# Pairing a helical minibinder with an arginine-rich surface

How does a small helical protein bind a surface where charged and nonpolar groups lie side by side? The site on this bacterial HTH cro/C1-type domain-containing protein mixes arginines and glutamates with alanines and a tyrosine. Covering the nonpolar groups can favor binding, but nearby charges that lose their water need new partners.

Target sequence: MSNDKEQVHNRIAVLRAERGVSRRALADALGVHYQTIGYLERGEYSPSLHLALRIAEHFEVPVEVVFSLTPFPRLGSTT

Starting minibinder, 66 residues: SSPEEDAATIAMYDQMIKDSKADIAALKAEGADLDPGLYGRLYRLYKDDLEWLKEQKAAFIRARNQ

All structures and changes in binding described here come from computation, not experiment. Each variant is made from the best design so far, called the parent, and is compared with it. Mutations always refer to the binder.

## 1. Y46N/I61V

Both positions lie in binder helix 2. Y46 only grazes target A13, R16, R23 and E41, while I61 has no consistent contact with the target. The variant is expected to be a stronger binder, and it becomes the parent.

N46 forms a hydrogen bond to target R16, and V61 stays out of the interface. A compact amide may suit this charged neighborhood better than a loosely placed ring, although the two mutations are not tested separately.

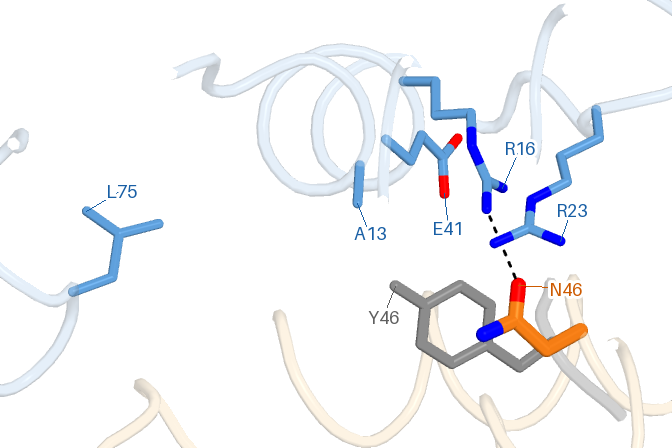
Y46N is shown with the old side chain in gray, the new one in orange, and target A13, R16, R23, E41 and L75 in blue. These views use one predicted model apiece and draw its polar contacts as dashes; only those that persist from model to model count as bonds in the text.

## 2. D49K/L53F

In helix 2, D49 hydrogen-bonds to the backbone of target R23, and both D49 and L53 rest against target Y34. The pair is predicted to be severely damaging.

The variant cannot be placed reliably on the target. Lysine cannot accept a hydrogen bond as aspartate does, and it brings positive charge toward arginines. That is a plausible cause, but the bulkier F53 may contribute.

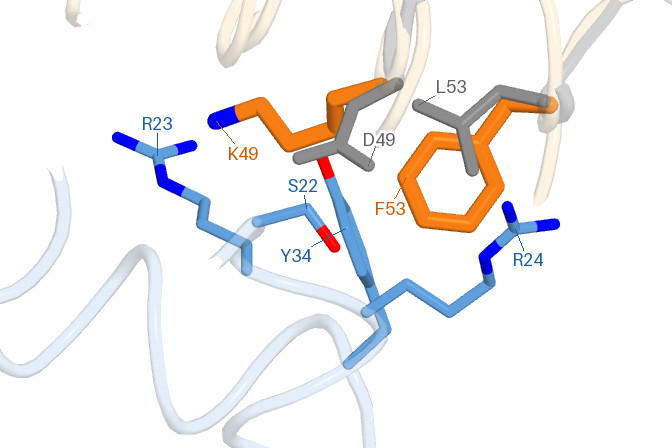
D49K/L53F is laid onto the parent's pose beside target S22, R23, R24 and Y34.

## 3. L34S/L42P

Binder L34, in the loop, touches target L75, while L42 in helix 2 covers target A13 and A17. A much weaker binder is expected.

No convincing binding arrangement emerges. Both mutations remove hydrophobic surface, and proline also lacks the backbone NH that a helix needs for hydrogen bonding. Lost packing, a distorted helix or both could be responsible.

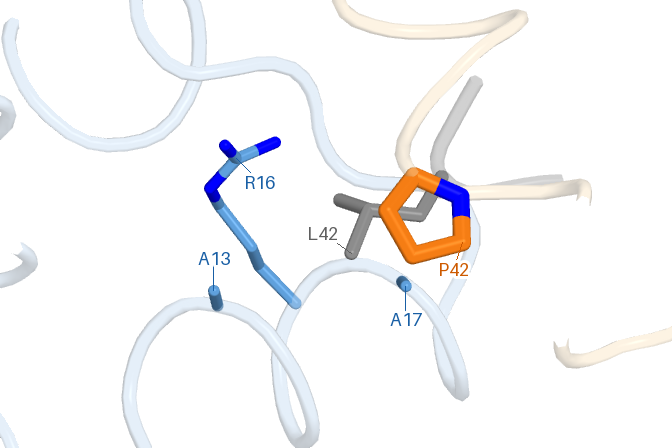
L42P appears with target A13, R16 and A17.

## 4. D23E

D23, in helix 1, forms salt bridges with target R23 and R42. Lengthening it by one methylene group is predicted to be damaging, so the parent keeps aspartate.

E23 still pairs with target R23, but it loses R42 and sits near the like charge of target E41. The hydrogen bond from binder N46 to target R16 also disappears, as does the contact of binder L38 with target E18. In this parent, the longer acid seems to fit poorly.

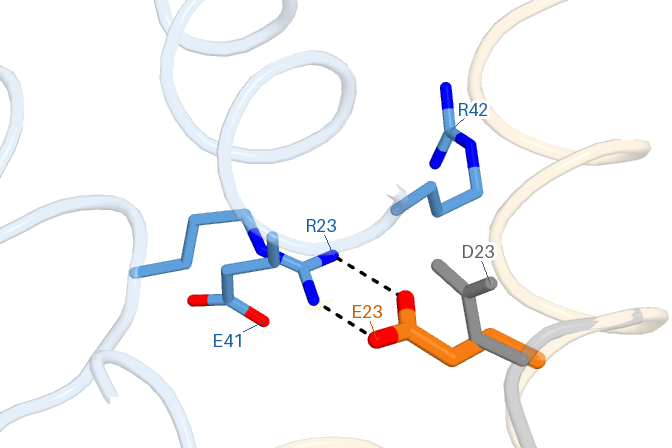
D23E is drawn among target R23, E41 and R42.

## 5. D23Q

The same aspartate, bridging target R23 and R42, now becomes a neutral amide. This variant is expected to be a far weaker binder.

Q23 hydrogen-bonds to target R23 and lies against R42, but it cannot form salt bridges. Binder D49 gains a salt bridge to target R23 and a hydrogen bond to target Y34, which do not make up the loss. Negative charge at position 23 therefore appears important.

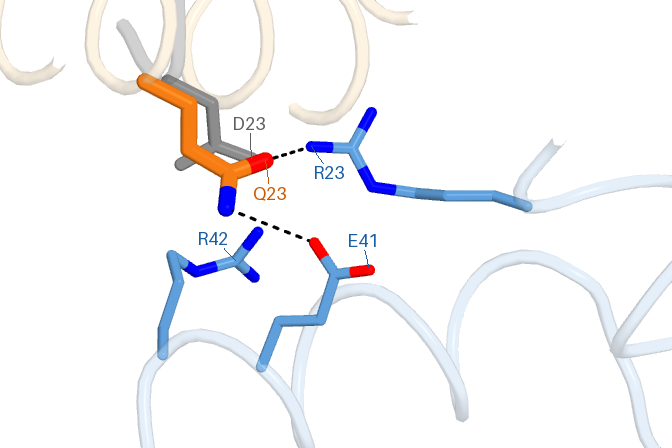
D23Q is shown with target R23, E41 and R42.

## 6. D49E/W52Y

Binder D49 contacts the backbone of target R23 and the nearby Y34. One helical turn along, W52 lies against target R24 and Y34. Together, the mutations are predicted to be highly damaging.

The modelled complex is too uncertain to reveal new contacts. An acid remains an acid and a ring remains a ring, so reach or shape probably matters at one or both positions.

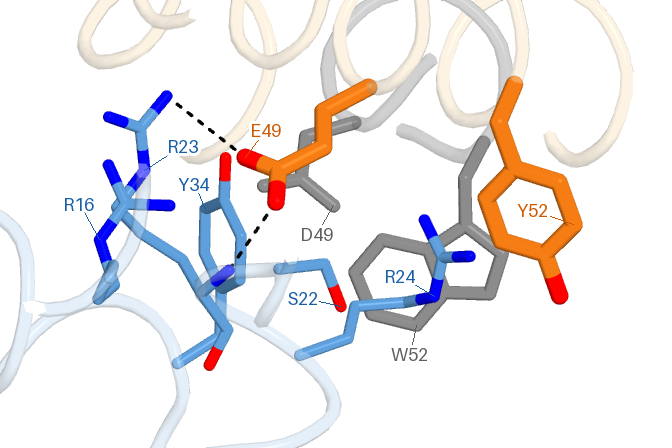
D49E/W52Y appears beside target R16, S22, R23, R24 and Y34.

## 7. L45F/W52E

L45, in helix 2, sits against the target loop formed by G20, V21 and S22, while W52 covers target R24 and Y34. The result is expected to be a much weaker binder.

There is no dependable model of the bound state. Glutamate could in principle pair with target R24, but it gives up the broad face of tryptophan. Phenylalanine may also crowd the loop, and the two effects cannot be separated.

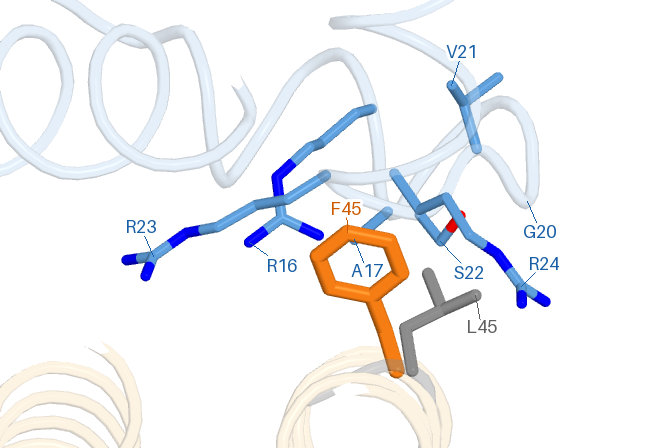
L45F is laid onto the parent's pose near target A17, G20, V21 and S22.

## 8. W52Y

Here the tryptophan that contacts target R24 and Y34 changes alone. The mutation is predicted to be severely damaging.

Y52 keeps the contact with target R24 but loses Y34, suggesting that the larger indole is needed to span both. This mutation could be enough to account for variant 6, which leaves the effect of D49E unknown.

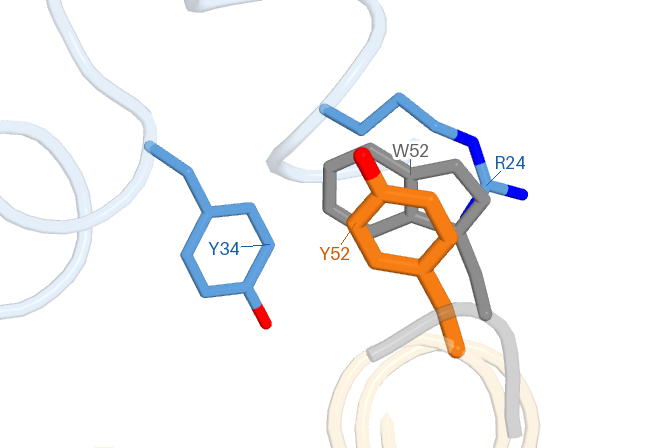
W52Y is drawn with target R24 and Y34.

## 9. D19Q

D19, in helix 1, forms a salt bridge with target R42. Glutamine is predicted to be tolerated, with essentially no change, and the parent is retained.

Q19 rests against the same arginine without pairing charges. This packing may compensate, or the salt bridge may matter little because binder D23 also serves target R42. Compare variant 5: the same substitution has very different predicted costs one turn apart.

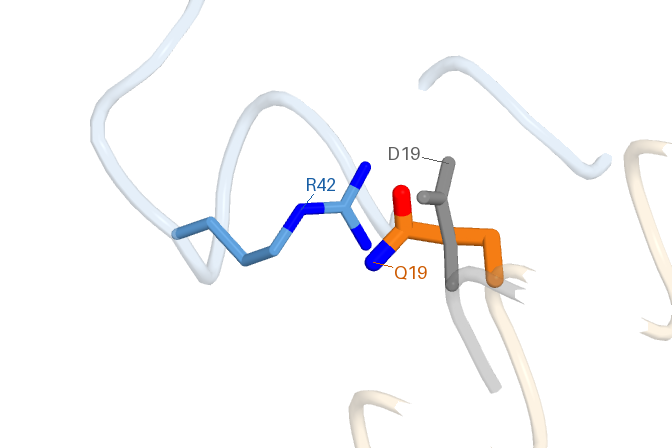
D19Q is shown beside target R42.

## 10. S20L/Y39L

Neither S20 in helix 1 nor Y39 in helix 2 makes a lasting contact with the target. The combination is predicted to be advantageous, and both leucines join Y46N/I61V in the parent.

L20 brushes target R23 and Y34, L39 remains out of contact, and binder D49 gains packing against target R23. Leucine favors helices and may help fill the interface or steady the binder. These modest contact changes do not show which mutation is responsible.

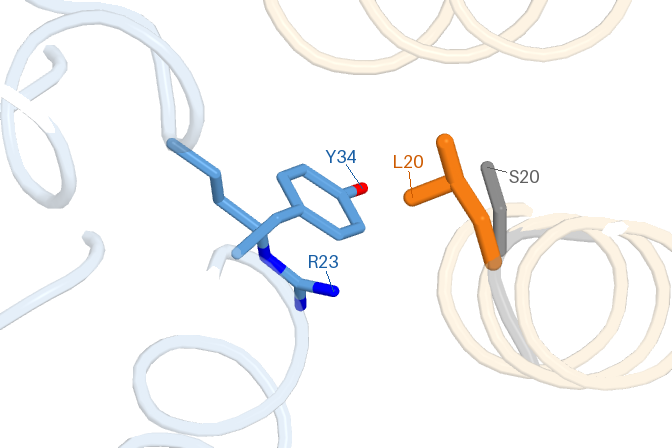
S20L appears with target R23 and Y34.

## 11. L20Y

The new L20, in light contact with target R23 and Y34, becomes tyrosine. A far weaker binder is expected.

Y20 settles against target R23, but binder D49 loses its packing there, and binder D33 loses contact with target R74. The ring may be too bulky for this space, gaining its own contact at the expense of others.

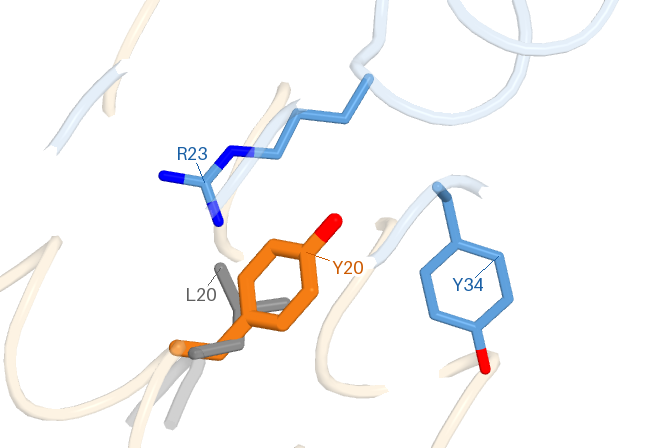
L20Y is drawn beside target R23 and Y34.

## 12. L38E/L42A

These helix 2 leucines cover a target helix, with L38 on target A17 and E18, and L42 on target A13 and A17. Replacing them is predicted to be highly damaging.

No reliable placement of the binder is found. Alanine probably leaves the small target side chains uncovered, while E38 may be repelled by target E18. Either could undermine this patch.

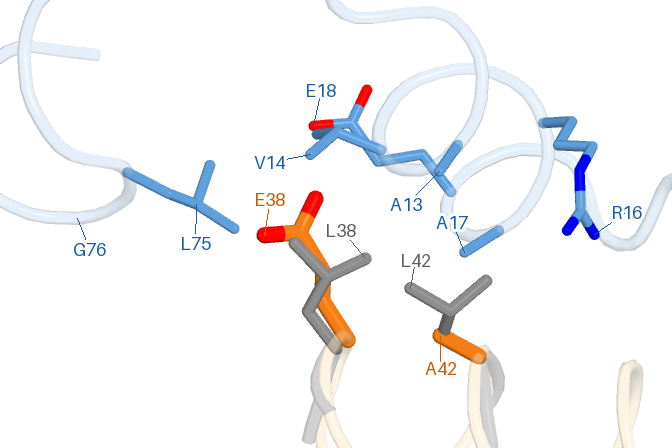
L38E/L42A is shown with target residues including A13, A17, E18 and L75.

## 13. D35Y

D35, in the binder loop, makes only glancing contact with target L75. The variant is expected to be a weaker binder and is not kept.

Y35 finds no stable partner, and nearby binder D33 loses its contact with target R74. Direct contacts explain little here, though aspartate may help shape the loop.

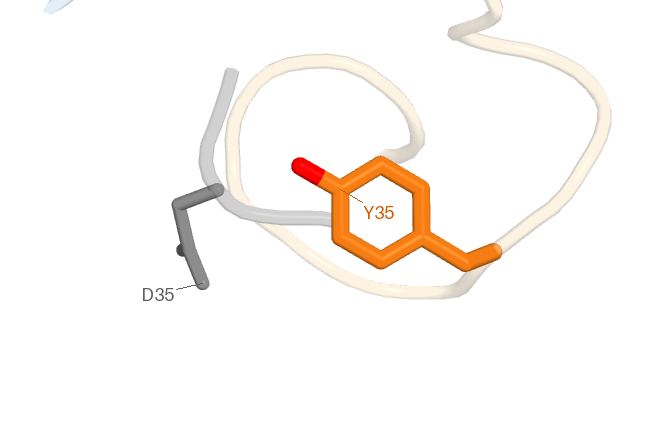
D35Y is shown with the parent laid onto the variant's pose and no target residue close enough to draw.

## 14. D23E

D23 still bridges target R23 and R42, but the parent now carries S20L/Y39L. In this setting, glutamate is predicted to be advantageous, and it is carried forward.

Unlike in variant 4, E23 keeps the salt bridges to both arginines and the packing against target R42. It still lies near target E41, and binder D33 loses contact with target R74. Binder L20, one turn away, may help position the longer side chain, although the contacts do not explain its advantage over aspartate. The effect of a mutation can reverse when the surrounding sequence changes.

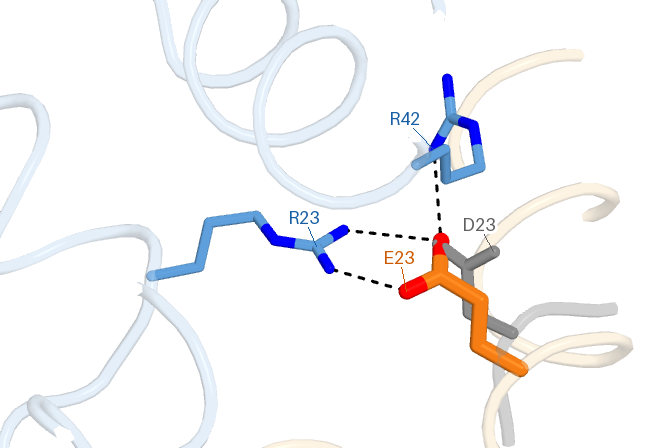
D23E appears with target R23 and R42.

## 15. L38F/L45F

Binder L38 now touches target A17, E18 and L75, while L45 lies along target G20, V21 and S22. With phenylalanine at both positions, the design is expected to be a much weaker binder.

The rings keep these contacts except for target L75, and binder D49 gains a hydrogen bond to target Y34. However, binder L42 loses target A17, and the hydrogen bonds from binder N46 to target R16 and from D49 to the target R23 backbone disappear. The extra bulk probably shifts helix 2.

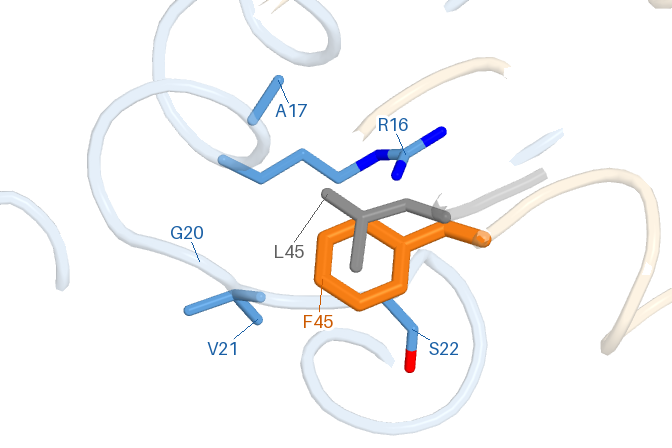
L45F is drawn with target R16, A17, G20, V21 and S22.

## 16. L42H/L53F

In helix 2, L42 covers target A13 and A17, and L53 meets target Y34. This pair is predicted to be severely damaging.

H42 touches target A13 and L75 and hydrogen-bonds to R16, but leaves A17, while F53 stays on target Y34. Binder N46 loses its bond to target R16, and contacts shift around binder D19, L20 and D49, including a new salt bridge from D49 to target R24. Histidine may compete with N46 while covering the alanines less well, although F53, also present in variant 2, could share the blame.

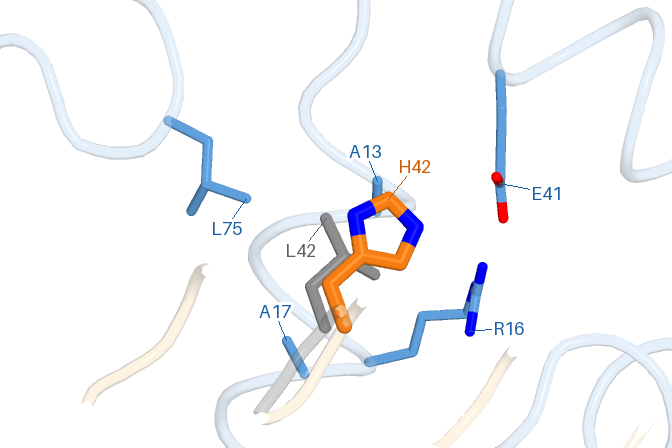
L42H is shown among target A13, R16, A17, E41 and L75.

## 17. E23Y

E23, which pairs with target R23 and R42 close to target E41, becomes tyrosine. The variant is expected to be a far weaker binder.

Y23 merely leans on target R23, and binder L38 loses contact with target L75. As with glutamine, losing the salt bridges appears to outweigh any relief from the neighboring negative charge.

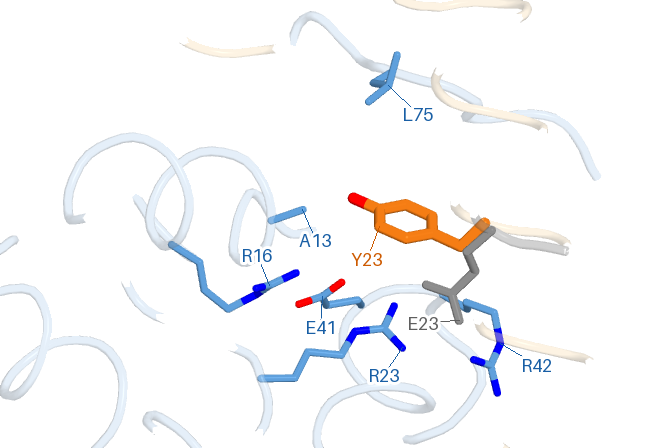
E23Y appears with target residues including R23, E41, R42 and L75.

## What this target wants from a binder

The best design is variant 14, which carries S20L/D23E/Y39L/Y46N/I61V. It is expected to be a much stronger binder than the starting design, and its interface is modelled with confidence.

Final sequence: SSPEEDAATIAMYDQMIKDLKAEIAALKAEGADLDPGLLGRLYRLNKDDLEWLKEQKAAFVRARNQ

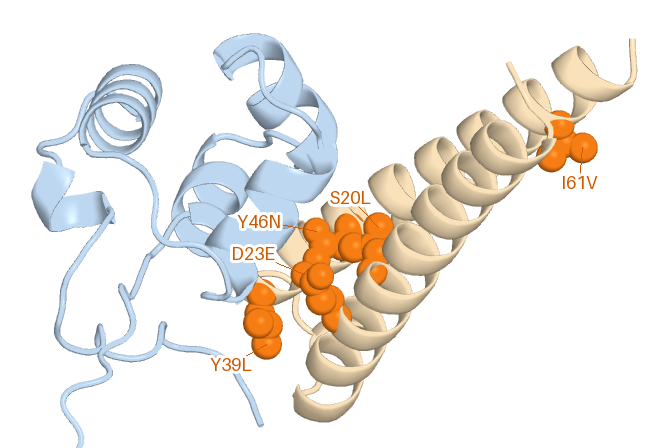
The final complex shows the target in pale blue and the binder in pale orange, with side chains that differ from the start as orange spheres.

The predictions favor an acid at binder position 23 that reaches both target R23 and R42, with the preferred length depending on the surrounding sequence. The charge at binder position 19 appears dispensable. In helix 2, the favored design has N46 hydrogen-bonding to target R16, and D49 to the backbone of target R23 and R24.

Around these polar contacts, the predictions favor keeping binder leucines 38, 42 and 45 against the target's alanine patch and adjoining loop, and tryptophan 52 across target R24 and Y34. Binder M16 and L53 also meet that tyrosine, and nearby position 20 fares better with leucine than with tyrosine.

The clearest things to avoid are a neutral side chain at binder position 23, a smaller ring at 52, and tyrosine at 20 or 35. Paired mutations also caution against replacing the helix 2 interface leucines or reversing the charge at 49. Judge any new contact together with those it displaces elsewhere in the interface.